# Mutating a nanobody against an HPt domain-containing protein

A helical glutamate, met by both backbone and side chain of a nanobody's first binding loop, marks the site studied here. The target is an HPt domain-containing protein from Bacteroidota, possibly just one domain of it. All structures and binding changes below are computed predictions, not observations.

Target sequence: MYLFRRNIDHTYLDEVYGGERDIITMMMGVFLSDSVPSWESVATSLANNDYVTAGQVVHRIKPSFTMIGLQDFHEPVQALEHALKHGAAKSVVQDLHKLIDEELALIIPQIEAYLSEES

Starting nanobody: EVQLVESGGGVVQPGGSLRLSCAASGFSLKFRAMYWYRQAAGIERELIASITTGGGTDYVDSVKGRFTISRDNSENTMYLQMNSLRAEDTGLYYCAAGFSRRRLDGEVRPAYWGQGTLVTVSS

Structure prediction before any mutation:
């Protein structure tokens, strides 16, 4: 079972980006504009039984979660990537996808709140 | 194909009501803030209502108390309930979704736009 604290790791962000709020804001904006649509394409690929394409997309977006302080996503996203690359049972892939999808929907409001608190 | 399609526009008398719908396809509303804009003839398009992924709403003063934005993520649809309509509410109403590339000053620019639905309040 994967643990989600359902918070953005602000300590990590401050350390990595040197307290540069404009950079953090830009990275969160890119996550919403690029990584989220890419994540949605995984569902389409899975519905078409295209695990190769799904795995390539998951591989590409995997670092974007930690880059914006969503550290709890690293392990389950990596597990999903591994399951897709190695042809795991459909139930394993579907359970991992569902978990990540549900937790992502729960964390998006915090990203929006951060973007709204500019200054 | 990513699309936003508005519906529910029409002609109403002053004091009347309309409910606009905005159906999304090709992406999930649960990951996006949503917006209603309106444009009167010869005037720049203006933001009038917004709703966050968490359900928080905001309105411009001219529509507060008369308009209600809502969303139904299970139907992938957003709504605008417009009550107590006035002649000055006449215009083309657009739905919009998501963030475009973020500007340095923090301004939000929606990434996706509908084609608009016409609302006419005749007196």
């Amino acid at each position: 079972m994967y643990l989600f604290r359902r918070n953005i790791d602000h300590t990590y962000l401050d350390e990595v980006y040197g307290g540069e709020r404009d950079i953090i804001t830009m990275m969160m904006g890119v996550f919403l504009s690029d990584s989220v649509p890419s994540w949605e394409s995984v569902a389409t690929s899975l519905a078409n039984n295209d695990y190769v394409t799904a795995g390539q997309v998951v591989h590409r977006i995997k670092p974007s979660f930690t880059m914006i302080g969503l550290q709890d996503f690293h392990e389950p996203v990596q597990a999903l990537e591994h399951a897709l690359k190695h042809g795991a049972a459909k139930s394993v892939v579907q359970d991992l996808h569902k978990l990540i999808d549900e937790e992502l929907a729960l964390i998006i409001p915090q990203i929006e709140a951060y973007l709204s608190e500019e200054s | 194909e990513v699309q936003l399609v508005e519906s529910g526009g029409g002609v109403v008398q002053p004091g009347g009501s309309l409910r606009l719908s905005c159906a999304a396809s090709g992406f999930s509303l649960k990951f996006r803030a949503m917006y209603w804009y309106r444009q009167a003839a010869g005037i720049e398009r203006e933001l009038i209502a917004s709703i966050t992924t968490g359900g928080g709403t905001d309105y411009v003063d001219s529509v507060k108390g008369r308009f209600t934005i809502s969303r139904d993520n299970s139907e992938n649809t957003m709504y605008l309930q417009m009550n107590s309509l006035r002649a000055e509410d006449t215009g083309l109403y657009y739905c919009a979704a998501g963030f475009s590339r973020r500007r340095l000053d923090g301004e939000v620019r929606p990434a996706y736009w509908g084609q608009g639905t016409l609302v006419t309040v005749s007196s």

Residues are numbered sequentially along each chain, not by an antibody scheme. The glutamate is target E40, which forms a hydrogen bond with the backbone of binder S28 and a salt bridge with binder R32. Also in CDR1, K30 pairs with target D101, and F31 rests against target V36, W39, E40, L104 and A105. Target E112 hydrogen-bonds to the backbone of binder A33 and to T53 in CDR2, while F99 in CDR3 lies against target L32 and L115. Each trial mutates the reference, the best design so far, and is compared with it.

Trial 1. R32H in CDR1 is predicted to strongly disfavor binding. The arginine forms a salt bridge with target E40, whereas histidine is shorter and mostly uncharged, so it probably cannot sustain that pairing. The variant has no reliable docking position, and the starting design remains the reference.

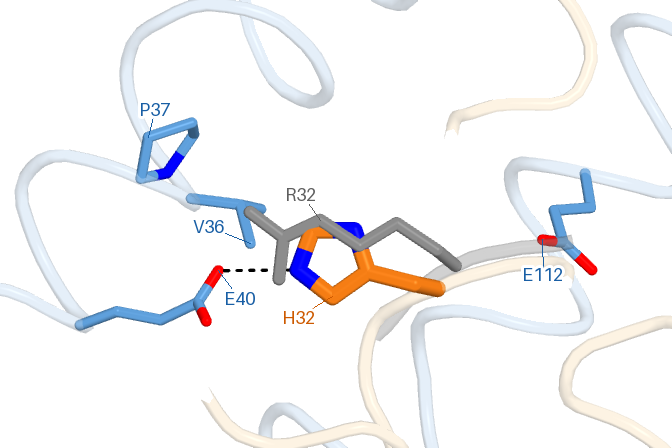
R32H near target V36, P37, E40 and E112, with the old side chain in gray, the new one in orange and target residues in blue. Only one of the repeated predictions is pictured each time, with dashes for its possible hydrogen bonds; the text follows the consensus of the predictions, so the two can differ.

Trial 2. With F27S, predicted affinity falls sharply. F27 in CDR1 only grazes target E40, yet the serine variant cannot be placed with confidence. So slight a contact does not explain the loss; the ring may instead support the shape of the loop.

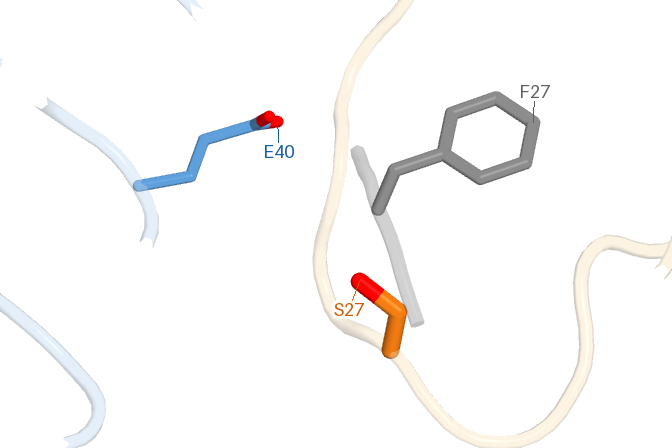
F27S laid onto the earlier design's pose, beside target E40.

Trial 3. Carrying K30R/T53N, the nanobody is expected to bind far more weakly than the reference. K30 pairs with target D101, and T53 touches target I108 while hydrogen-bonding to E112. Arginine keeps the charge and asparagine the polarity, but both change shape, and no dependable complex emerges. The two effects cannot be separated.

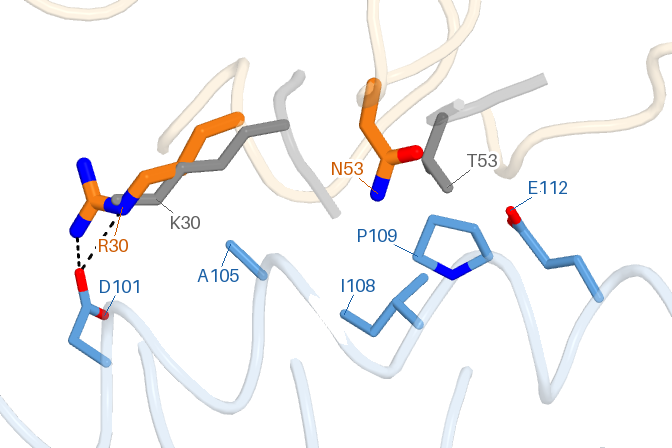
K30R/T53N with target D101, A105, I108, P109 and E112.

Trial 4. S28D in CDR1 weighs heavily against binding in the model, leaving the binder's position uncertain. S28 bonds to target E40 through its backbone, which aspartate could also do in principle. The larger side chain may disturb the loop, and its charge may repel the glutamate.

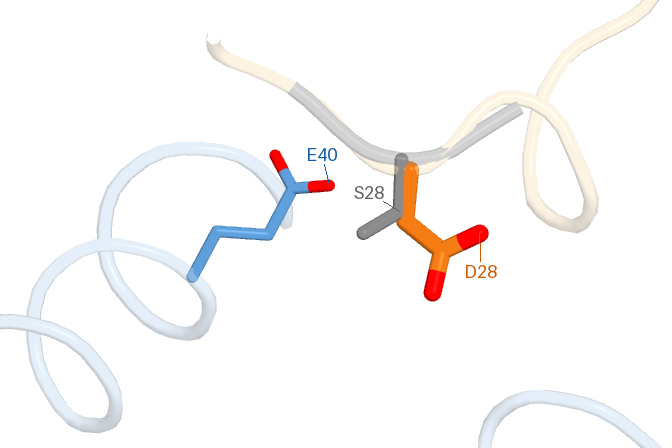
S28D superimposed on the earlier design's pose, with target E40.

Trial 5. With A33S/R109L, predicted affinity increases. A33 in CDR1 bonds to target E112 through its backbone; serine bonds through its side chain, a hydroxyl well suited to a carboxylate. Binder position 109 in CDR3 makes no lasting contact before or after. The serine offers the more visible explanation, but neither mutation is tested alone. Both enter the reference.

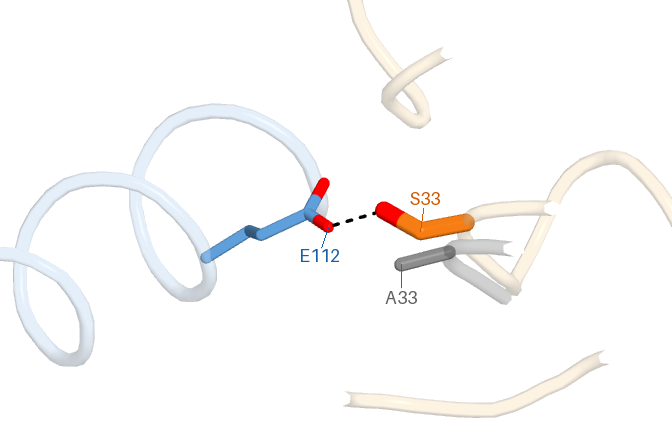
A33S beside target E112.

Trial 6. Carrying F27S/S28K, the nanobody is predicted to be a much weaker binder than the reference. Both original residues adjoin target E40, and the variant finds no convincing placement. F27S is damaging alone in trial 2, so the lysine's own effect is unknown, however attractive a positive charge near glutamate may seem.

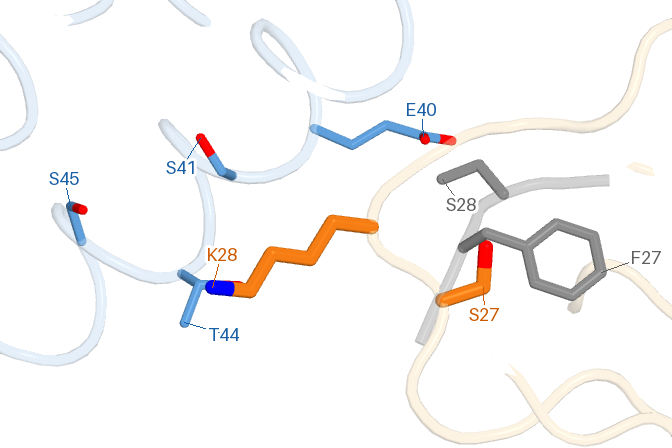
F27S/S28K laid onto the earlier design's pose, with target E40, S41, T44 and S45.

Trial 7. F27N/R101Y, in CDR1 and CDR3, strongly disfavors computed binding. N27 lies against target E40 and hydrogen-bonds to it, while neither residue at binder position 101 holds a contact. However, binder S28 loses its backbone bond to E40, K30 leaves target A105, and F31 leaves target I108. The new bond seems to come at the expense of the loop's overall fit.

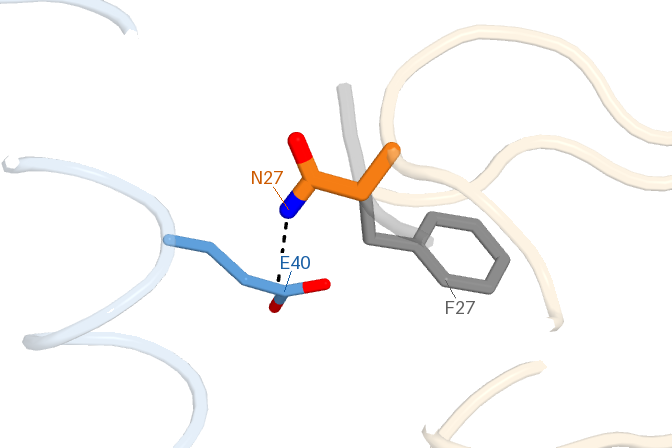
F27N beside target E40.

Trial 8. With S28F, affinity is expected to drop steeply. A bulky ring replaces the serine whose backbone bonds to target E40, and the complex becomes ill defined. Since aspartate also fares badly, this position may simply need a very small residue.

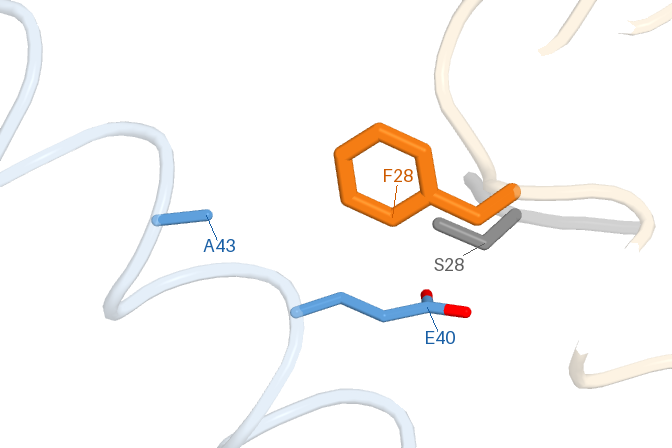
S28F with target E40 and A43.

Trial 9. Carrying S100R, the nanobody is predicted to bind about as well as the reference. Neither side chain at this CDR3 position engages the target steadily, which may explain the tolerance. Binder F99 picks up contact with target L115 without clear benefit, and the mutation is not kept.

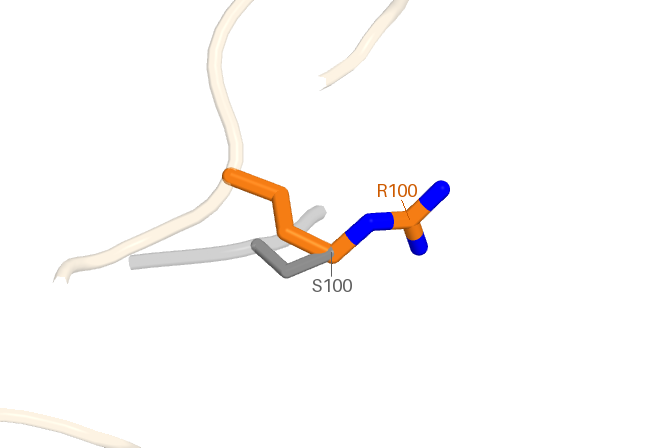
S100R, with no target residue near enough to draw.

Trial 10. F27L/K30D in CDR1 is computed to be highly unfavorable for binding, and gives no trustworthy pose. K30 pairs with target D101 and touches A105, so aspartate would set like charges together. Leucine also removes the ring at binder position 27, and either change could contribute.

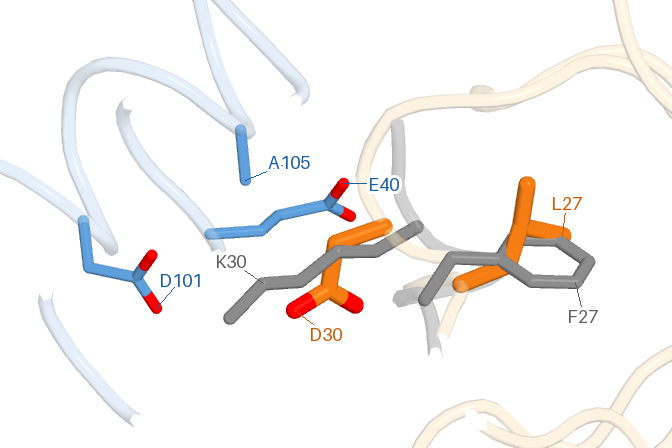
F27L/K30D superimposed on the earlier design's pose, with target E40, D101 and A105.

Trial 11. With S28N/R32H, modelled affinity decreases greatly. Both the backbone partner and the salt-bridge partner of target E40 are altered, and the binder has no clear position. R32H is harmful alone in trial 1, so little can be inferred about the asparagine.

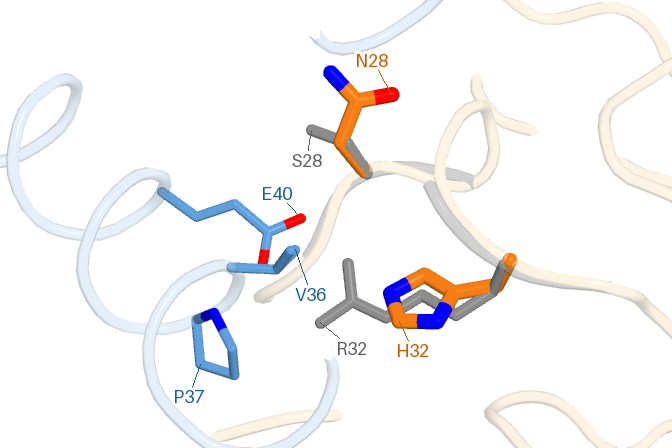
S28N/R32H laid onto the earlier design's pose, with target V36, P37 and E40.

Trial 12. Carrying K30H, the nanobody is expected to be far weaker than the reference. Lysine lays its flexible chain against target A105 and presents its charge to D101. Histidine probably lacks both the reach and the charge, and the variant does not dock reliably.

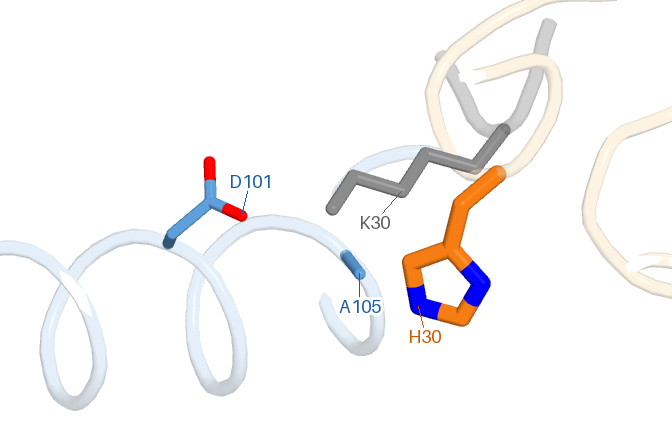
K30H with target D101 and A105.

Trial 13. P110L in CDR3 is predicted to favor binding. Neither residue keeps contact with the target, but binder R102 gains a backbone-to-backbone hydrogen bond with target L115, and binder R103 now touches target T25 and bonds to the backbone of Y114. Removing proline's constraint plausibly lets the loop settle against the end of the helix. This variant becomes the reference.

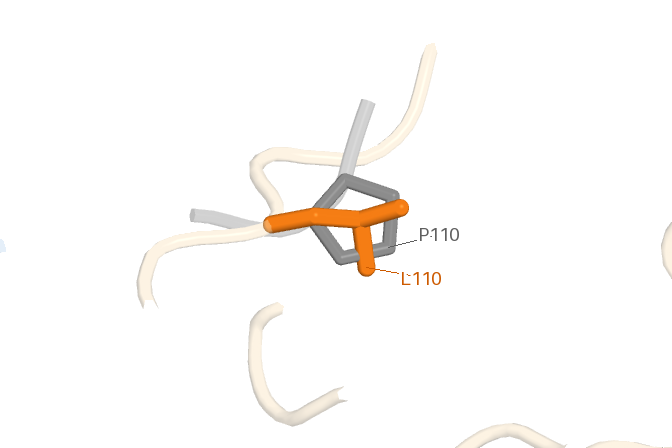
P110L, with no target residue within drawing range.

Trial 14. With G54K, predicted affinity falls markedly. The CDR2 glycine only brushes target P109, whereas lysine presses against it. The binder shifts: its F99 gains target I108, but its T53 loses I108 and P109, and its K30 loses A105. There appears to be too little room for a long side chain.

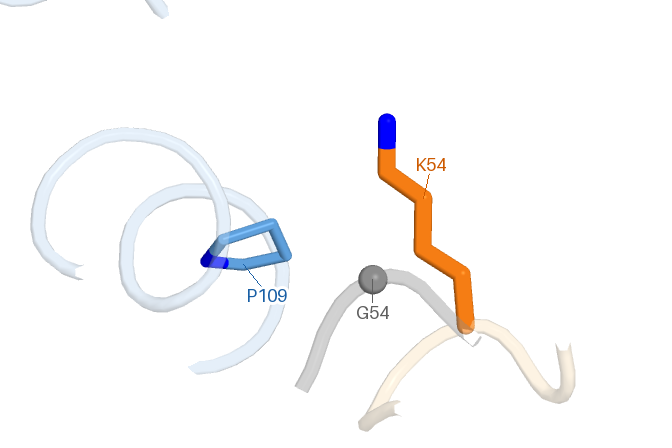
G54K beside target P109.

Trial 15. Carrying R32M, the nanobody binds much more weakly than the reference in the model, with no secure placement. Methionine keeps much of arginine's length but cannot form the salt bridge to target E40. Together with R32H, this suggests that the positive charge matters.

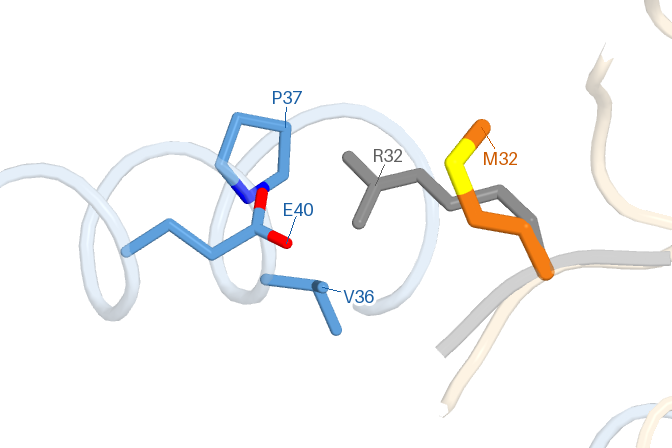
R32M superimposed on the earlier design's pose, with target V36, P37 and E40.

Trial 16. G98N in CDR3 is expected to disfavor binding severely. Glycine lightly touches target E112, while asparagine holds no contact. The binder moves, its F99 leaves target L32, and its R102 loses both the backbone bond to target L115 and contact with S116. Glycine may permit a loop shape that asparagine disturbs.

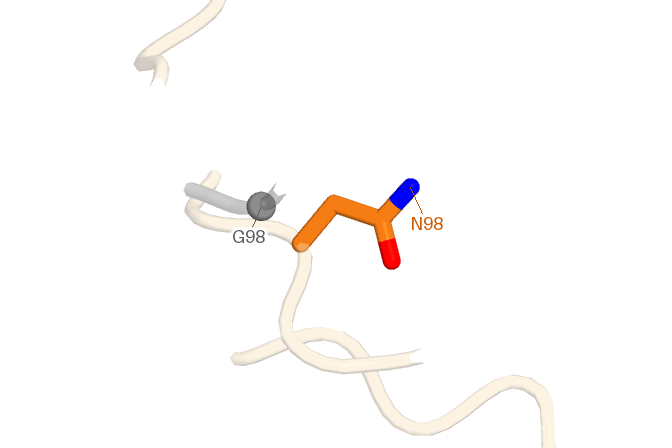
G98N, with no target residue close enough to show.

Trial 17. With F31N, computed affinity plunges. The CDR1 ring sits among target V36, W39, E40, L104, A105 and I108, a largely hydrophobic patch. A small polar amide presumably cannot cover that surface, and no well-defined complex results.

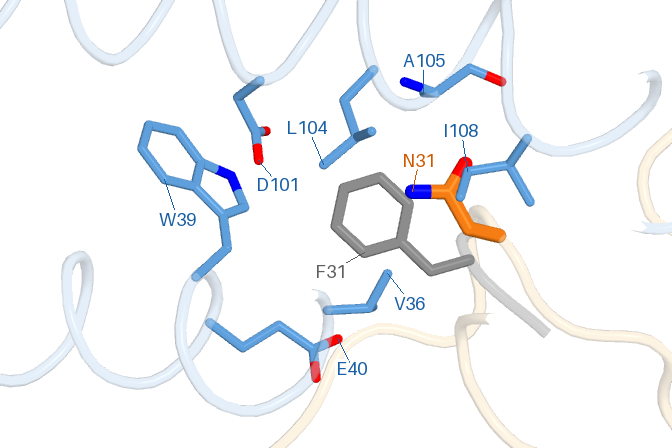
F31N laid onto the earlier design's pose, with target V36, W39, E40, D101, L104, A105 and I108.

Trial 18. Carrying E107R, the nanobody is predicted to be a stronger binder than the reference. This CDR3 position has no persistent contact in either form, though binder F99 gains contact with target G29. Reversing the charge may suit the acidic site at longer range, but the contacts do not establish the cause. The mutation is kept.

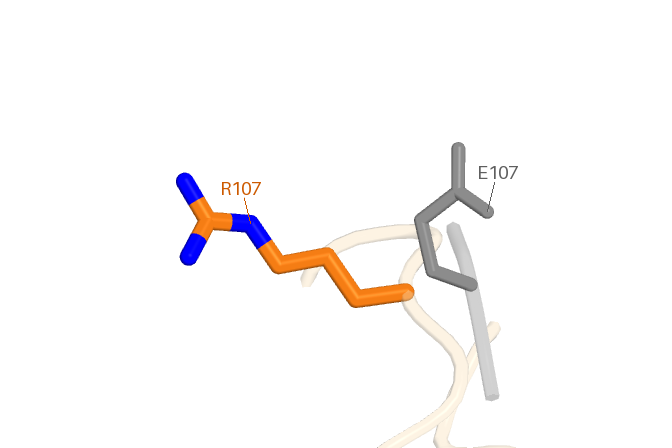
E107R, with no target residue near enough to appear.

The best design overall carries A33S/E107R/R109L/P110L. It has a confidently modelled interface and is predicted to bind far better than the starting nanobody.

Final nanobody: EVQLVESGGGVVQPGGSLRLSCAASGFSLKFRSMYWYRQAAGIERELIASITTGGGTDYVDSVKGRFTISRDNSENTMYLQMNSLRAEDTGLYYCAAGFSRRRLDGRVLLAYWGQGTLVTVSS

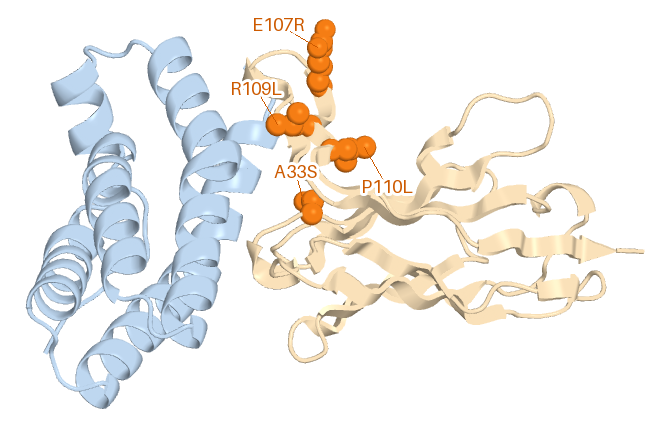
The final complex, with the target in pale blue, the binder in pale orange and side chains that differ from the start as orange spheres.

For this target, the predictions favor a CDR1 with aromatic F31 on the hydrophobic patch, flanked by long, positive K30 and R32 for target D101 and E40. Small hydroxyl residues at binder positions 33 and 53 suit target E112. In CDR3, hydrophobic F99 covers target G29, L32, S33 and L115, while binder R102 and R103 bond to the target's backbone and pair with its E118 and E117, respectively. Positions outside direct contact also count, with leucine preferred to proline at binder 110 and arginine to glutamate at 107. The predictions argue against removing CDR1's positive charges, replacing its rings at 27 and 31, or enlarging binder S28, G54 and G98, even where a substitution offers a new contact.